# A nanobody against a staphylococcal single-stranded DNA-binding protein

How do you grip a surface that is part backbone and part grease? The site we are looking at, on a single-stranded DNA-binding protein from Staphylococcaceae, puts a strand next to a helix. The strand offers backbone groups that need precisely placed hydrogen-bond partners, while the side chains around it mix hydrocarbon, aromatic rings and positive charge.

Here is the target, which may be one domain of the protein: MLNKIVIVGRLTKDAQIFEKEDRKIATFCVATHRNYKDENGEIVCDYLFCKAFGKLASNIEKYTNQGTLVGITGQMRSRKYDKDGQTHFVTELYVSLIYI

And here is the starting nanobody: QVQLVESGGGSVQAGGSLRLSCAASGSISSFYLLAWFRQAPGKGREGVAVIADEPIYADAVKGRFTISQDNAKNTLYLQMNSLKPEDTAMYYCAASRNGLVPMNRILPELMDYWGQGTQVTVSS

Modelled complex:
């Protein structure tokens, strides 16, 4: 099945780095421009949440910071969690390649 | 465990061509990055070409060298045309399972696996 995402944009902040089950994880947000402006003449952005794991997460921490222009390919993946007796789903971009 | 083995090196006169091959023991399609590096005597190891979705070349080799891969043969190639004495070096195949790609540099520290190298000598 096909599941591929390609975006170009800039990191809104430095990536957050943490570990879970001895696995390094980077989370970050990429602002990507739409091809139009709002009523005030400002470019409209989408803010897309990205995740990367392992050595890729370490490289993202080392080689990127707030404002870094990146090209990303990856997959949209969902995960679920339970809160207050309800199941919730979150959809995130799992990074395969990141160009800087 | 991945092993990379280069072949195709040798001696050639300036203006000549060589094709380097790099055979992988594991599936080459499992790597996000495949690259060629070179090291001349007394110099550091420098990036020559890397391929992810698209190839990226060092300025010194653009238009003369072509990186390619054949997933069916599990092999990475470097076609080297219009060779110059300055291209004399030990050439190394490299690969990474991690997909960070600097657009303006080919960095050896991003590579996970390395071959043993094959010598290329270009005489005047």
């Amino acid at each position: 099945m096909l599941n591929k995402i390609v975006i170009v944009g800039r990191l809104t902040k430095d990536a957050q780095i943490f570990e879970k089950e001895d696995r390094k994880i980077a989370t970050f947000c990429v602002a990507t421009h739409r091809n139009y402006k709002d009523e005030n003449g400002e470019i409209v952005c989408d803010y897309l949440f990205c995740k990367a794991f392992g050595k890729l997460a370490s490289n993202i921490e080392k080689y990127t910071n707030q404002g870094t222009l990146v090209g990303i390919t990856g997959q949209m993946r969902s995960r679920k969690y339970d809160k207050d007796g309800q199941t919730h789903f979150v959809t995130e971009l799992y990074v395969s390649l990141i160009y800087i | 465990q991945v092993q990379l083995v280069e072949s195709g090196g040798g001696s050639v006169q300036a203006g000549g061509s060589l094709r380097l091959s790099c055979a992988a023991s594991g599936s080459i399609s499992s790597f996000y990055l495949l690259a060629w590096f070179r090291q001349a005597p007394g110099k550091g190891r420098e990036g020559v070409a890397v391929i992810a979705d698209e190839p990226i070349y060092a300025d010194a080799v653009k238009g003369r060298f072509t990186i390619s891969q054949d997933n069916a043969k599990n092999t990475l190639y470097l076609q080297m045309n219009s060779l110059k004495p300055e291209d004399t070096a030990m050439y190394y195949c490299a690969a990474s399972r991690n997909g960070l790609v600097p657009m303006n540099r080919i960095l050896p520290e991003l590579m996970d696996y390395w071959g043993q190298g094959t010598q290329v000598t270009v005489s005047s």

Numbering runs sequentially along each chain, with no antibody scheme. Every structure and outcome here is computed; none is measured.

At the start, the binder's CDR3 loop lies along the target strand, making backbone hydrogen bonds to target I98 and I100. Binder L100 nestles among target N59, I60, Y63, I98 and I100, and CDR1 and CDR2 meet the strand at target S96, L97 and Y99. We compare each variant with the reference, meaning the best design so far.

## Y32K

We begin in CDR1, replacing a tyrosine that rests against target S96 and L97 with lysine. The edit is predicted to strengthen binding, and this variant becomes the reference. K32 hydrogen-bonds to target S96, and binder D53 gains contact with target L97. A flexible polar side chain may suit the serine better than a bulky ring does.

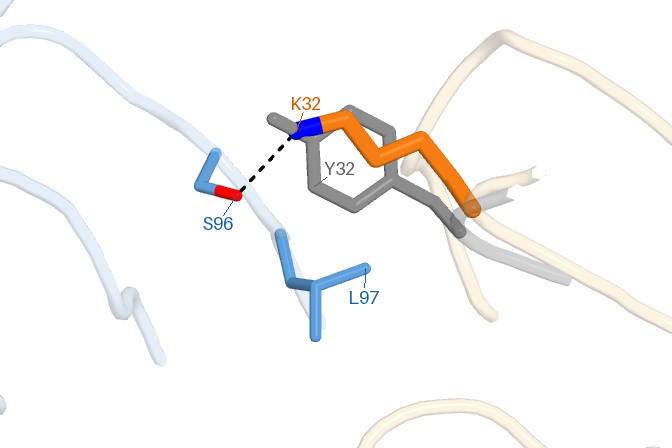
Y32K beside target S96 and L97, with the old side chain gray, the new one orange and target residues blue. In every panel, a dashed line is a polar contact in that particular model; some don't hold up in repeat predictions, and the text doesn't count them.

## M103G

In CDR3, M103 lies against target Y99 and I100 and makes a backbone hydrogen bond to the latter. With glycine here, computed binding drops sharply. The hydrogen bond survives, but the side-chain packing goes, and binder P102 loses touch with target I100. Backbone pairing apparently needs hydrophobic support.

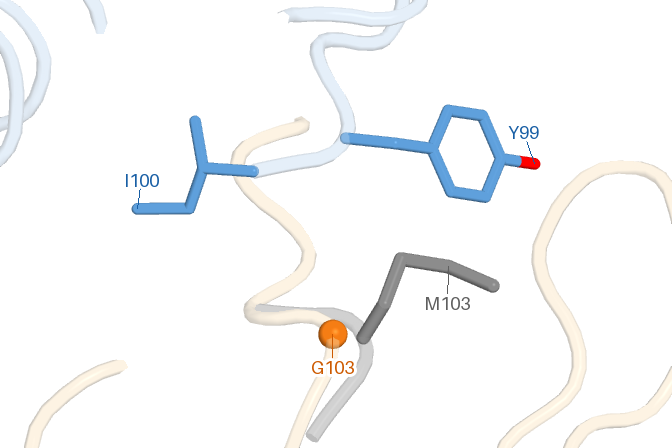
M103G with target Y99 and I100.

## G99A

Binder G99 pairs with target I98, backbone to backbone, and alanine adds just one methyl group. That is predicted to weaken binding greatly. No reliable pose emerges, so we can only infer that the loop needs glycine's small size or conformational freedom.

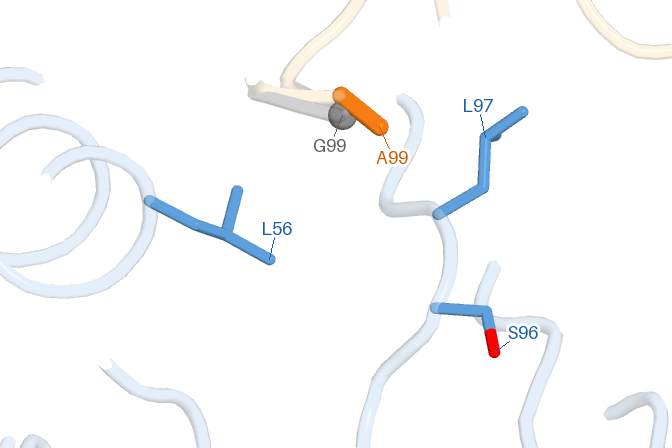
G99A with target L56, S96 and L97.

## M103F

Now we give position 103 a phenylalanine, where methionine covers target Y99 and I100. Computed binding falls steeply, and the binder cannot be placed with confidence. A rigid ring may not fit where a flexible chain does.

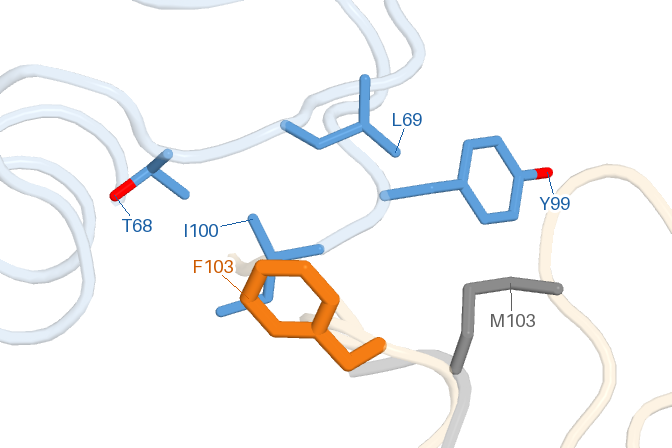
M103F laid onto the earlier design's pose, with target T68, L69, Y99 and I100.

## V101A

Binder V101 hydrogen-bonds through its backbone to target I98 and I100, with its side chain against target Y99. Trimming it to alanine is predicted to weaken binding severely, leaving no dependable pose. Branched valine favors an extended strand, so the edit probably costs both shape and packing.

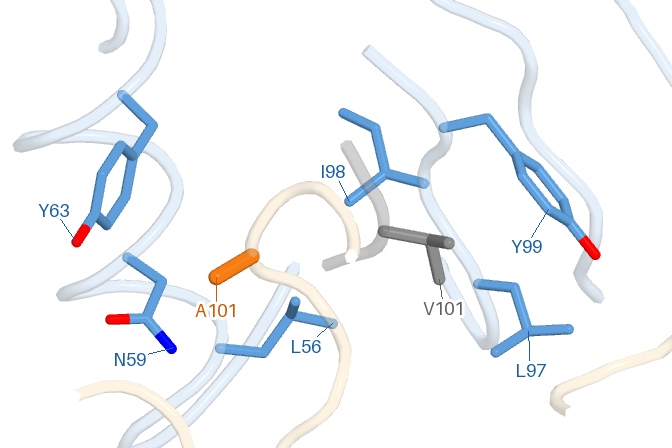
V101A laid onto the earlier design's pose, with target L56, N59, Y63 and L97 through Y99.

## G99L

Next, leucine replaces the glycine that pairs with target I98. Computed binding goes far down, and the complex again has no trustworthy arrangement. As with alanine, a side chain here seems to interfere with seating the loop.

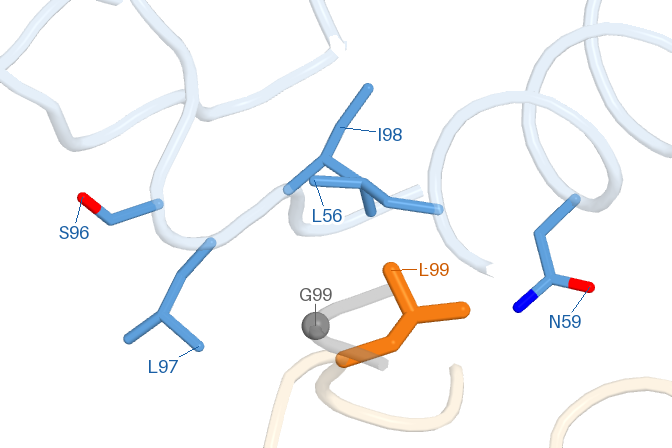
G99L with target L56, N59 and S96 through I98.

## A52V

Over in CDR2, A52 touches target L97, and we enlarge it to valine. This is predicted to weaken binding. V52 meets target Y99 instead, while binder D53 loses its contact with target L97 and its backbone hydrogen bond to target Y99. Binder K32 and L110 pick up contacts with target L97 and N59, respectively, but these apparently do not make up for disturbing CDR2.

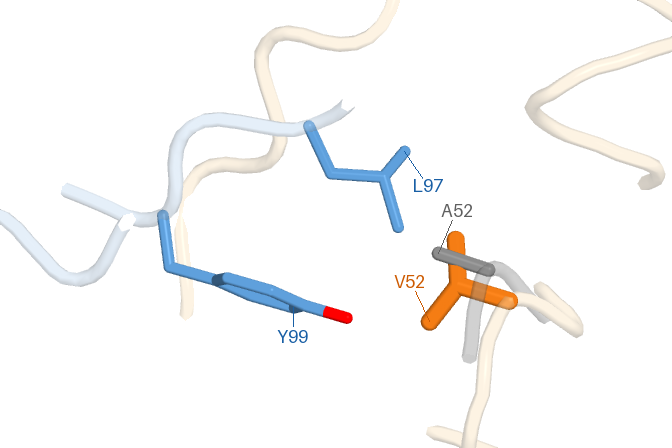
A52V with target L97 and Y99.

## P102L

Binder P102 sits in the paired stretch of CDR3, touching target I100. Make it leucine, and computed binding goes up. L102 reaches both target I100 and Y63, although binder D53 lets go of target L97. The longer hydrocarbon chain probably helps by bridging strand and helix. Our reference now carries Y32K and P102L.

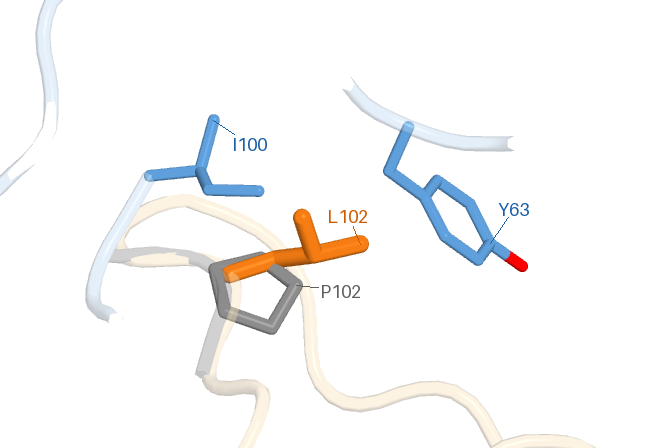
P102L with target Y63 and I100.

## D53E

D53 in CDR2 has a backbone hydrogen bond to target Y99, and glutamate lengthens it while keeping the charge. Computed binding stays about level, so we keep aspartate. E53 forms a salt bridge with target K4 and touches target L97, but the bond to Y99 goes, as does one between binder N98 and target N59. Gains and losses seem to cancel.

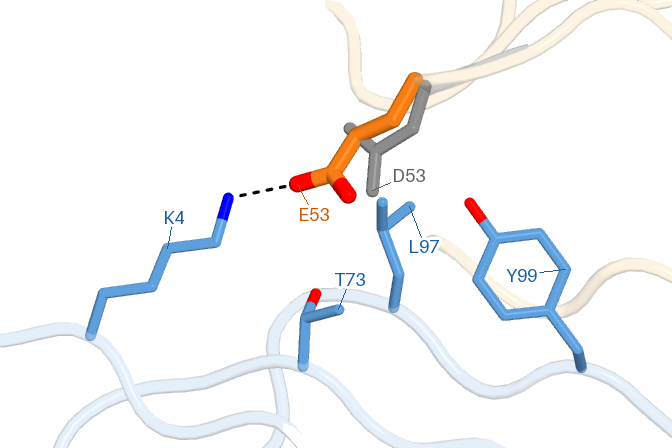
D53E with target K4, T73, L97 and Y99.

## L102A

What if L102, spanning target Y63 and I100, shrinks to alanine? The edit is predicted to weaken binding substantially. A102 only grazes target I100, and new contacts from binder A52, D53 and D112 do not compensate. This supports the idea that leucine's reach matters, beyond simply being rid of proline.

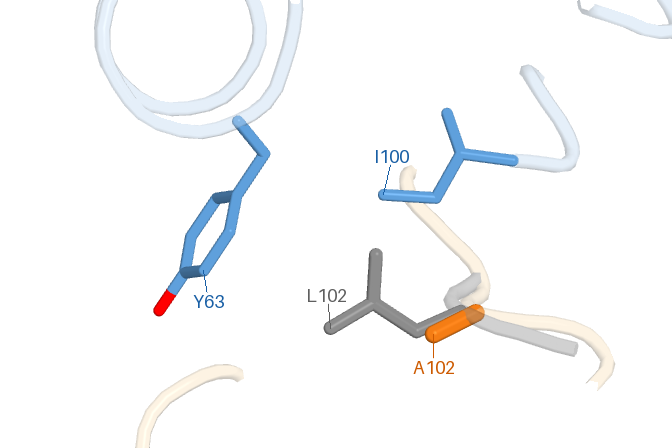
L102A with target Y63 and I100.

## M103L

This time leucine replaces the methionine against target Y99 and I100. Predicted binding is essentially unchanged, and methionine stays. L103 keeps both contacts and the backbone hydrogen bond. Taken with glycine and phenylalanine, this suggests a need for a medium-sized, nonaromatic hydrophobic side chain.

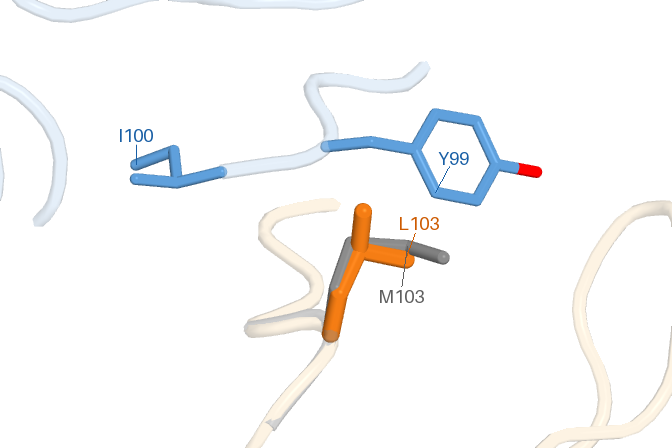
M103L with target Y99 and I100.

## R105F

R105 in CDR3 only brushes target Y63. When it becomes phenylalanine, computed binding goes down. The ring finds no lasting contact with the target. The contacts say little about why; perhaps an exposed position is better served by a charged residue.

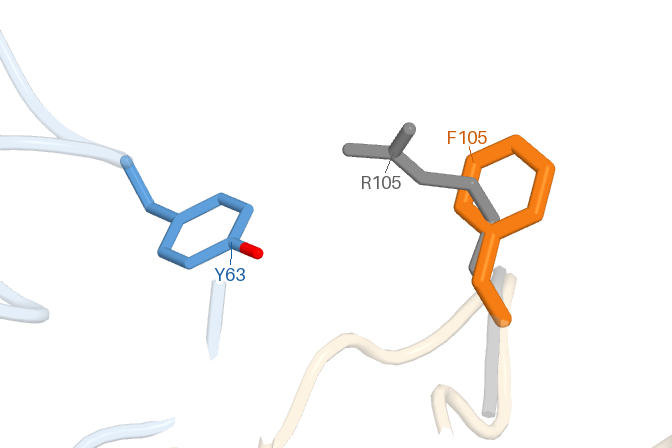
R105F with target Y63.

## L107Y

Further along CDR3, L107 leans on target Y63, and we swap it for tyrosine. The result is a large fall in computed binding. Y107 makes no consistent target contact, even as binder A52 gains target Y99 and binder D53 gains polar bonds to target K4 and T73. Losing leucine's fit against the helix is the likely cost.

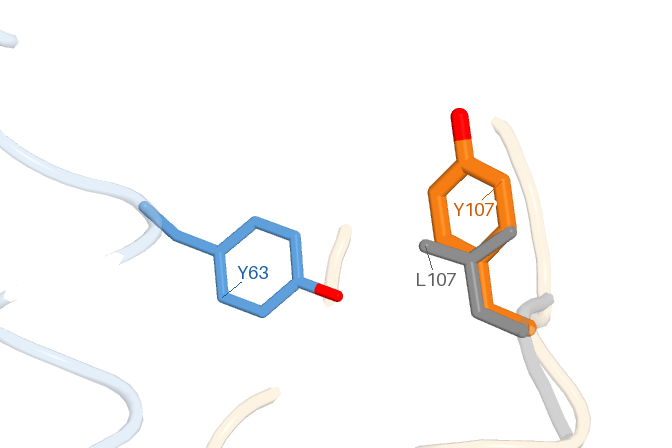
L107Y with target Y63.

## E109L

Binder E109 hydrogen-bonds to target Y63. Putting leucine in its place is predicted to weaken binding. L109 merely skims target K55, K62 and Y63, while binder D53 regains target L97. We seem to have traded a hydrogen bond for very little packing, at a spot whose lysines suit an acid.

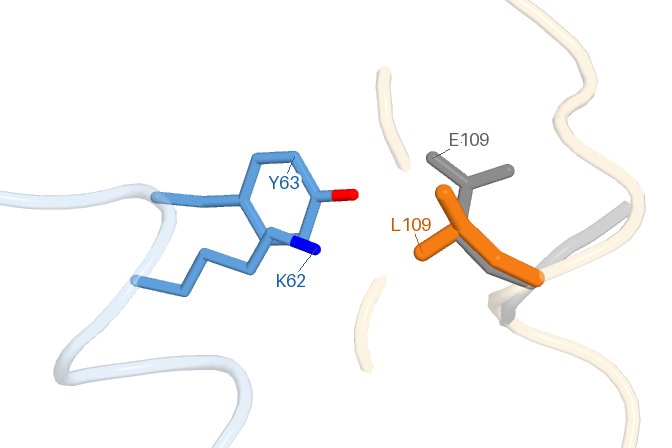
E109L with target K62 and Y63.

## G99A with L102 present

We return to the glycine paired with target I98 and try alanine on the current reference. Computed binding plunges, though this time there is a pose to inspect. A99 keeps the backbone bond and touches target L97, and binder D53 and I56 gain contacts with target L97 and Y99, respectively. However, binder K32 loses its hydrogen bond to target S96, and binder N98 comes off target L56. Even a methyl group appears to push its neighbors out of place.

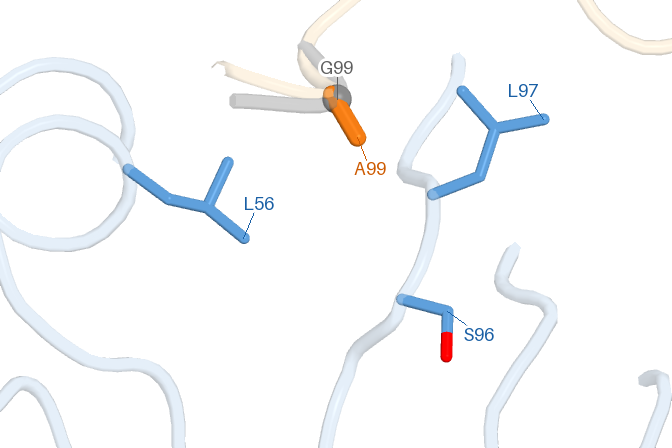
G99A with target L56, S96 and L97.

## L110F

L110 is another CDR3 leucine resting on target Y63, and here it becomes phenylalanine. Predicted binding weakens. F110 keeps that contact and adds target N59, and binder D53 touches target L97, so the contacts do not explain the decline. Touching more of the target need not mean fitting it better.

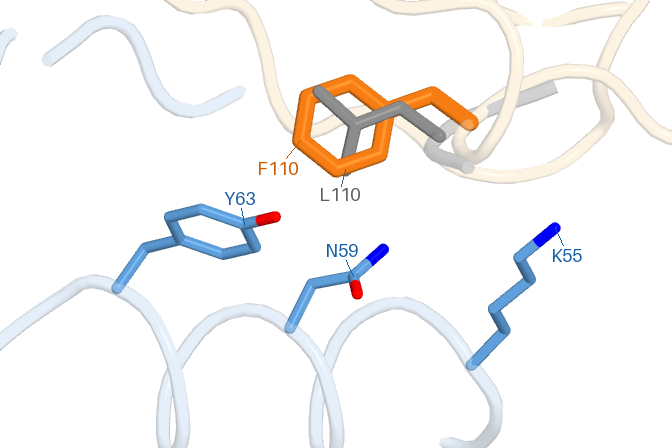
L110F with target K55, N59 and Y63.

## D112E

Near the end of CDR3, D112 forms a salt bridge with target K55. With glutamate, computed binding holds roughly steady, and the reference stands. E112 keeps the bridge and also packs against the lysine. Either acid seems able to reach this flexible partner.

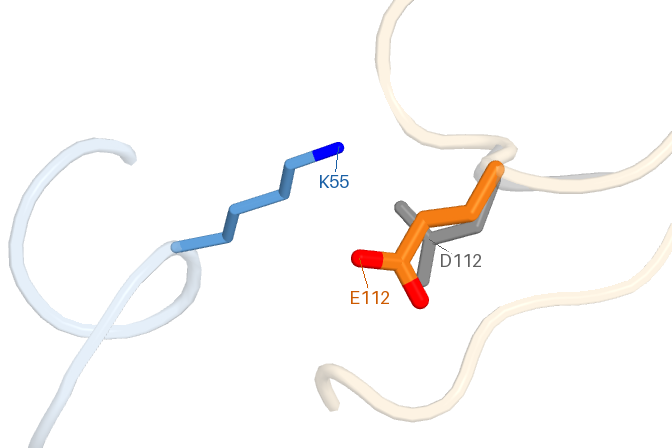
D112E with target K55.

## L33Y

Back in CDR1, we put tyrosine in place of L33, which scarcely reaches target L97. Computed binding hardly moves, so leucine remains. Y33 is just as marginal; binder A52 shifts from target L97 to Y99, which binder D53 now packs against too. This position probably contributes little directly.

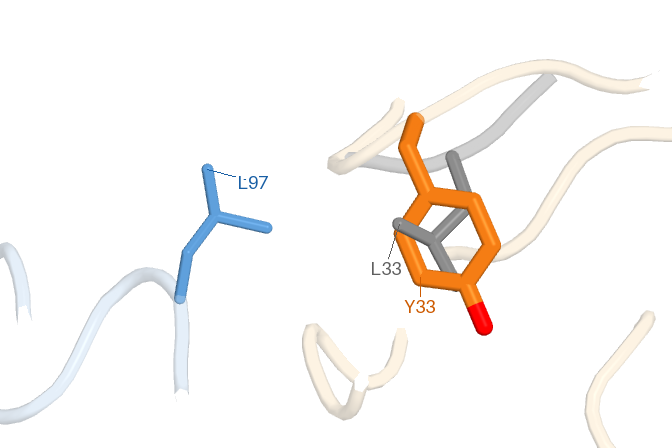
L33Y with target L97.

## The resulting design

The best design carries two edits, Y32K and P102L. It is predicted to bind far more strongly than the starting nanobody, though confidence in its modelled interface is only moderate.

Its sequence is: QVQLVESGGGSVQAGGSLRLSCAASGSISSFKLLAWFRQAPGKGREGVAVIADEPIYADAVKGRFTISQDNAKNTLYLQMNSLKPEDTAMYYCAASRNGLVLMNRILPELMDYWGQGTQVTVSS

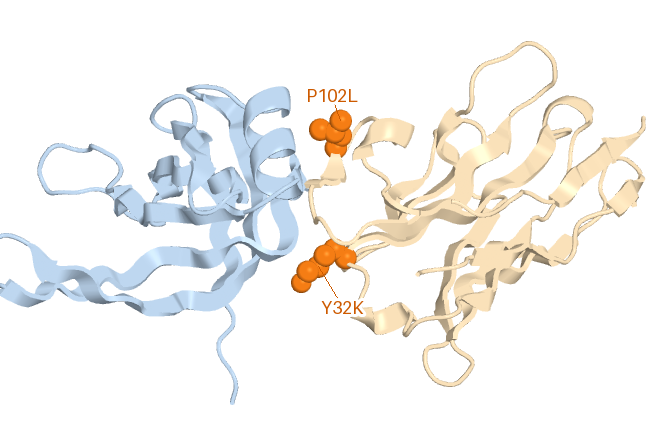
The whole final complex, with the target pale blue, the binder pale orange and the side chains that differ from the start as orange spheres.

## What this target wants

The predictions favor a CDR3 that pairs with the backbone of target I98 and I100 and covers the adjacent surface with aliphatic side chains. On the binder, that means glycine at 99, valine at 101, leucine at 102 to bridge target I100 and Y63, and methionine or leucine at 103. Binder L100 is central to this patch, although no variant tests it.

Around target Y63, they favor leucines at binder positions 107 and 110, with glutamate at 109 to supply a hydrogen bond. At the edges, they favor lysine at 32 facing target S96, a small residue at 52, and arginine over phenylalanine at 105. Either acid serves at 53, and at 112 opposite target K55.

What the predictions argue against is adding a side chain at binder position 99, trimming 101, 102 or 103, and putting aromatic rings at 103, 105, 107 or 110. On this surface, they favor hydrophobic side chains sized to fit around an undisturbed backbone pairing.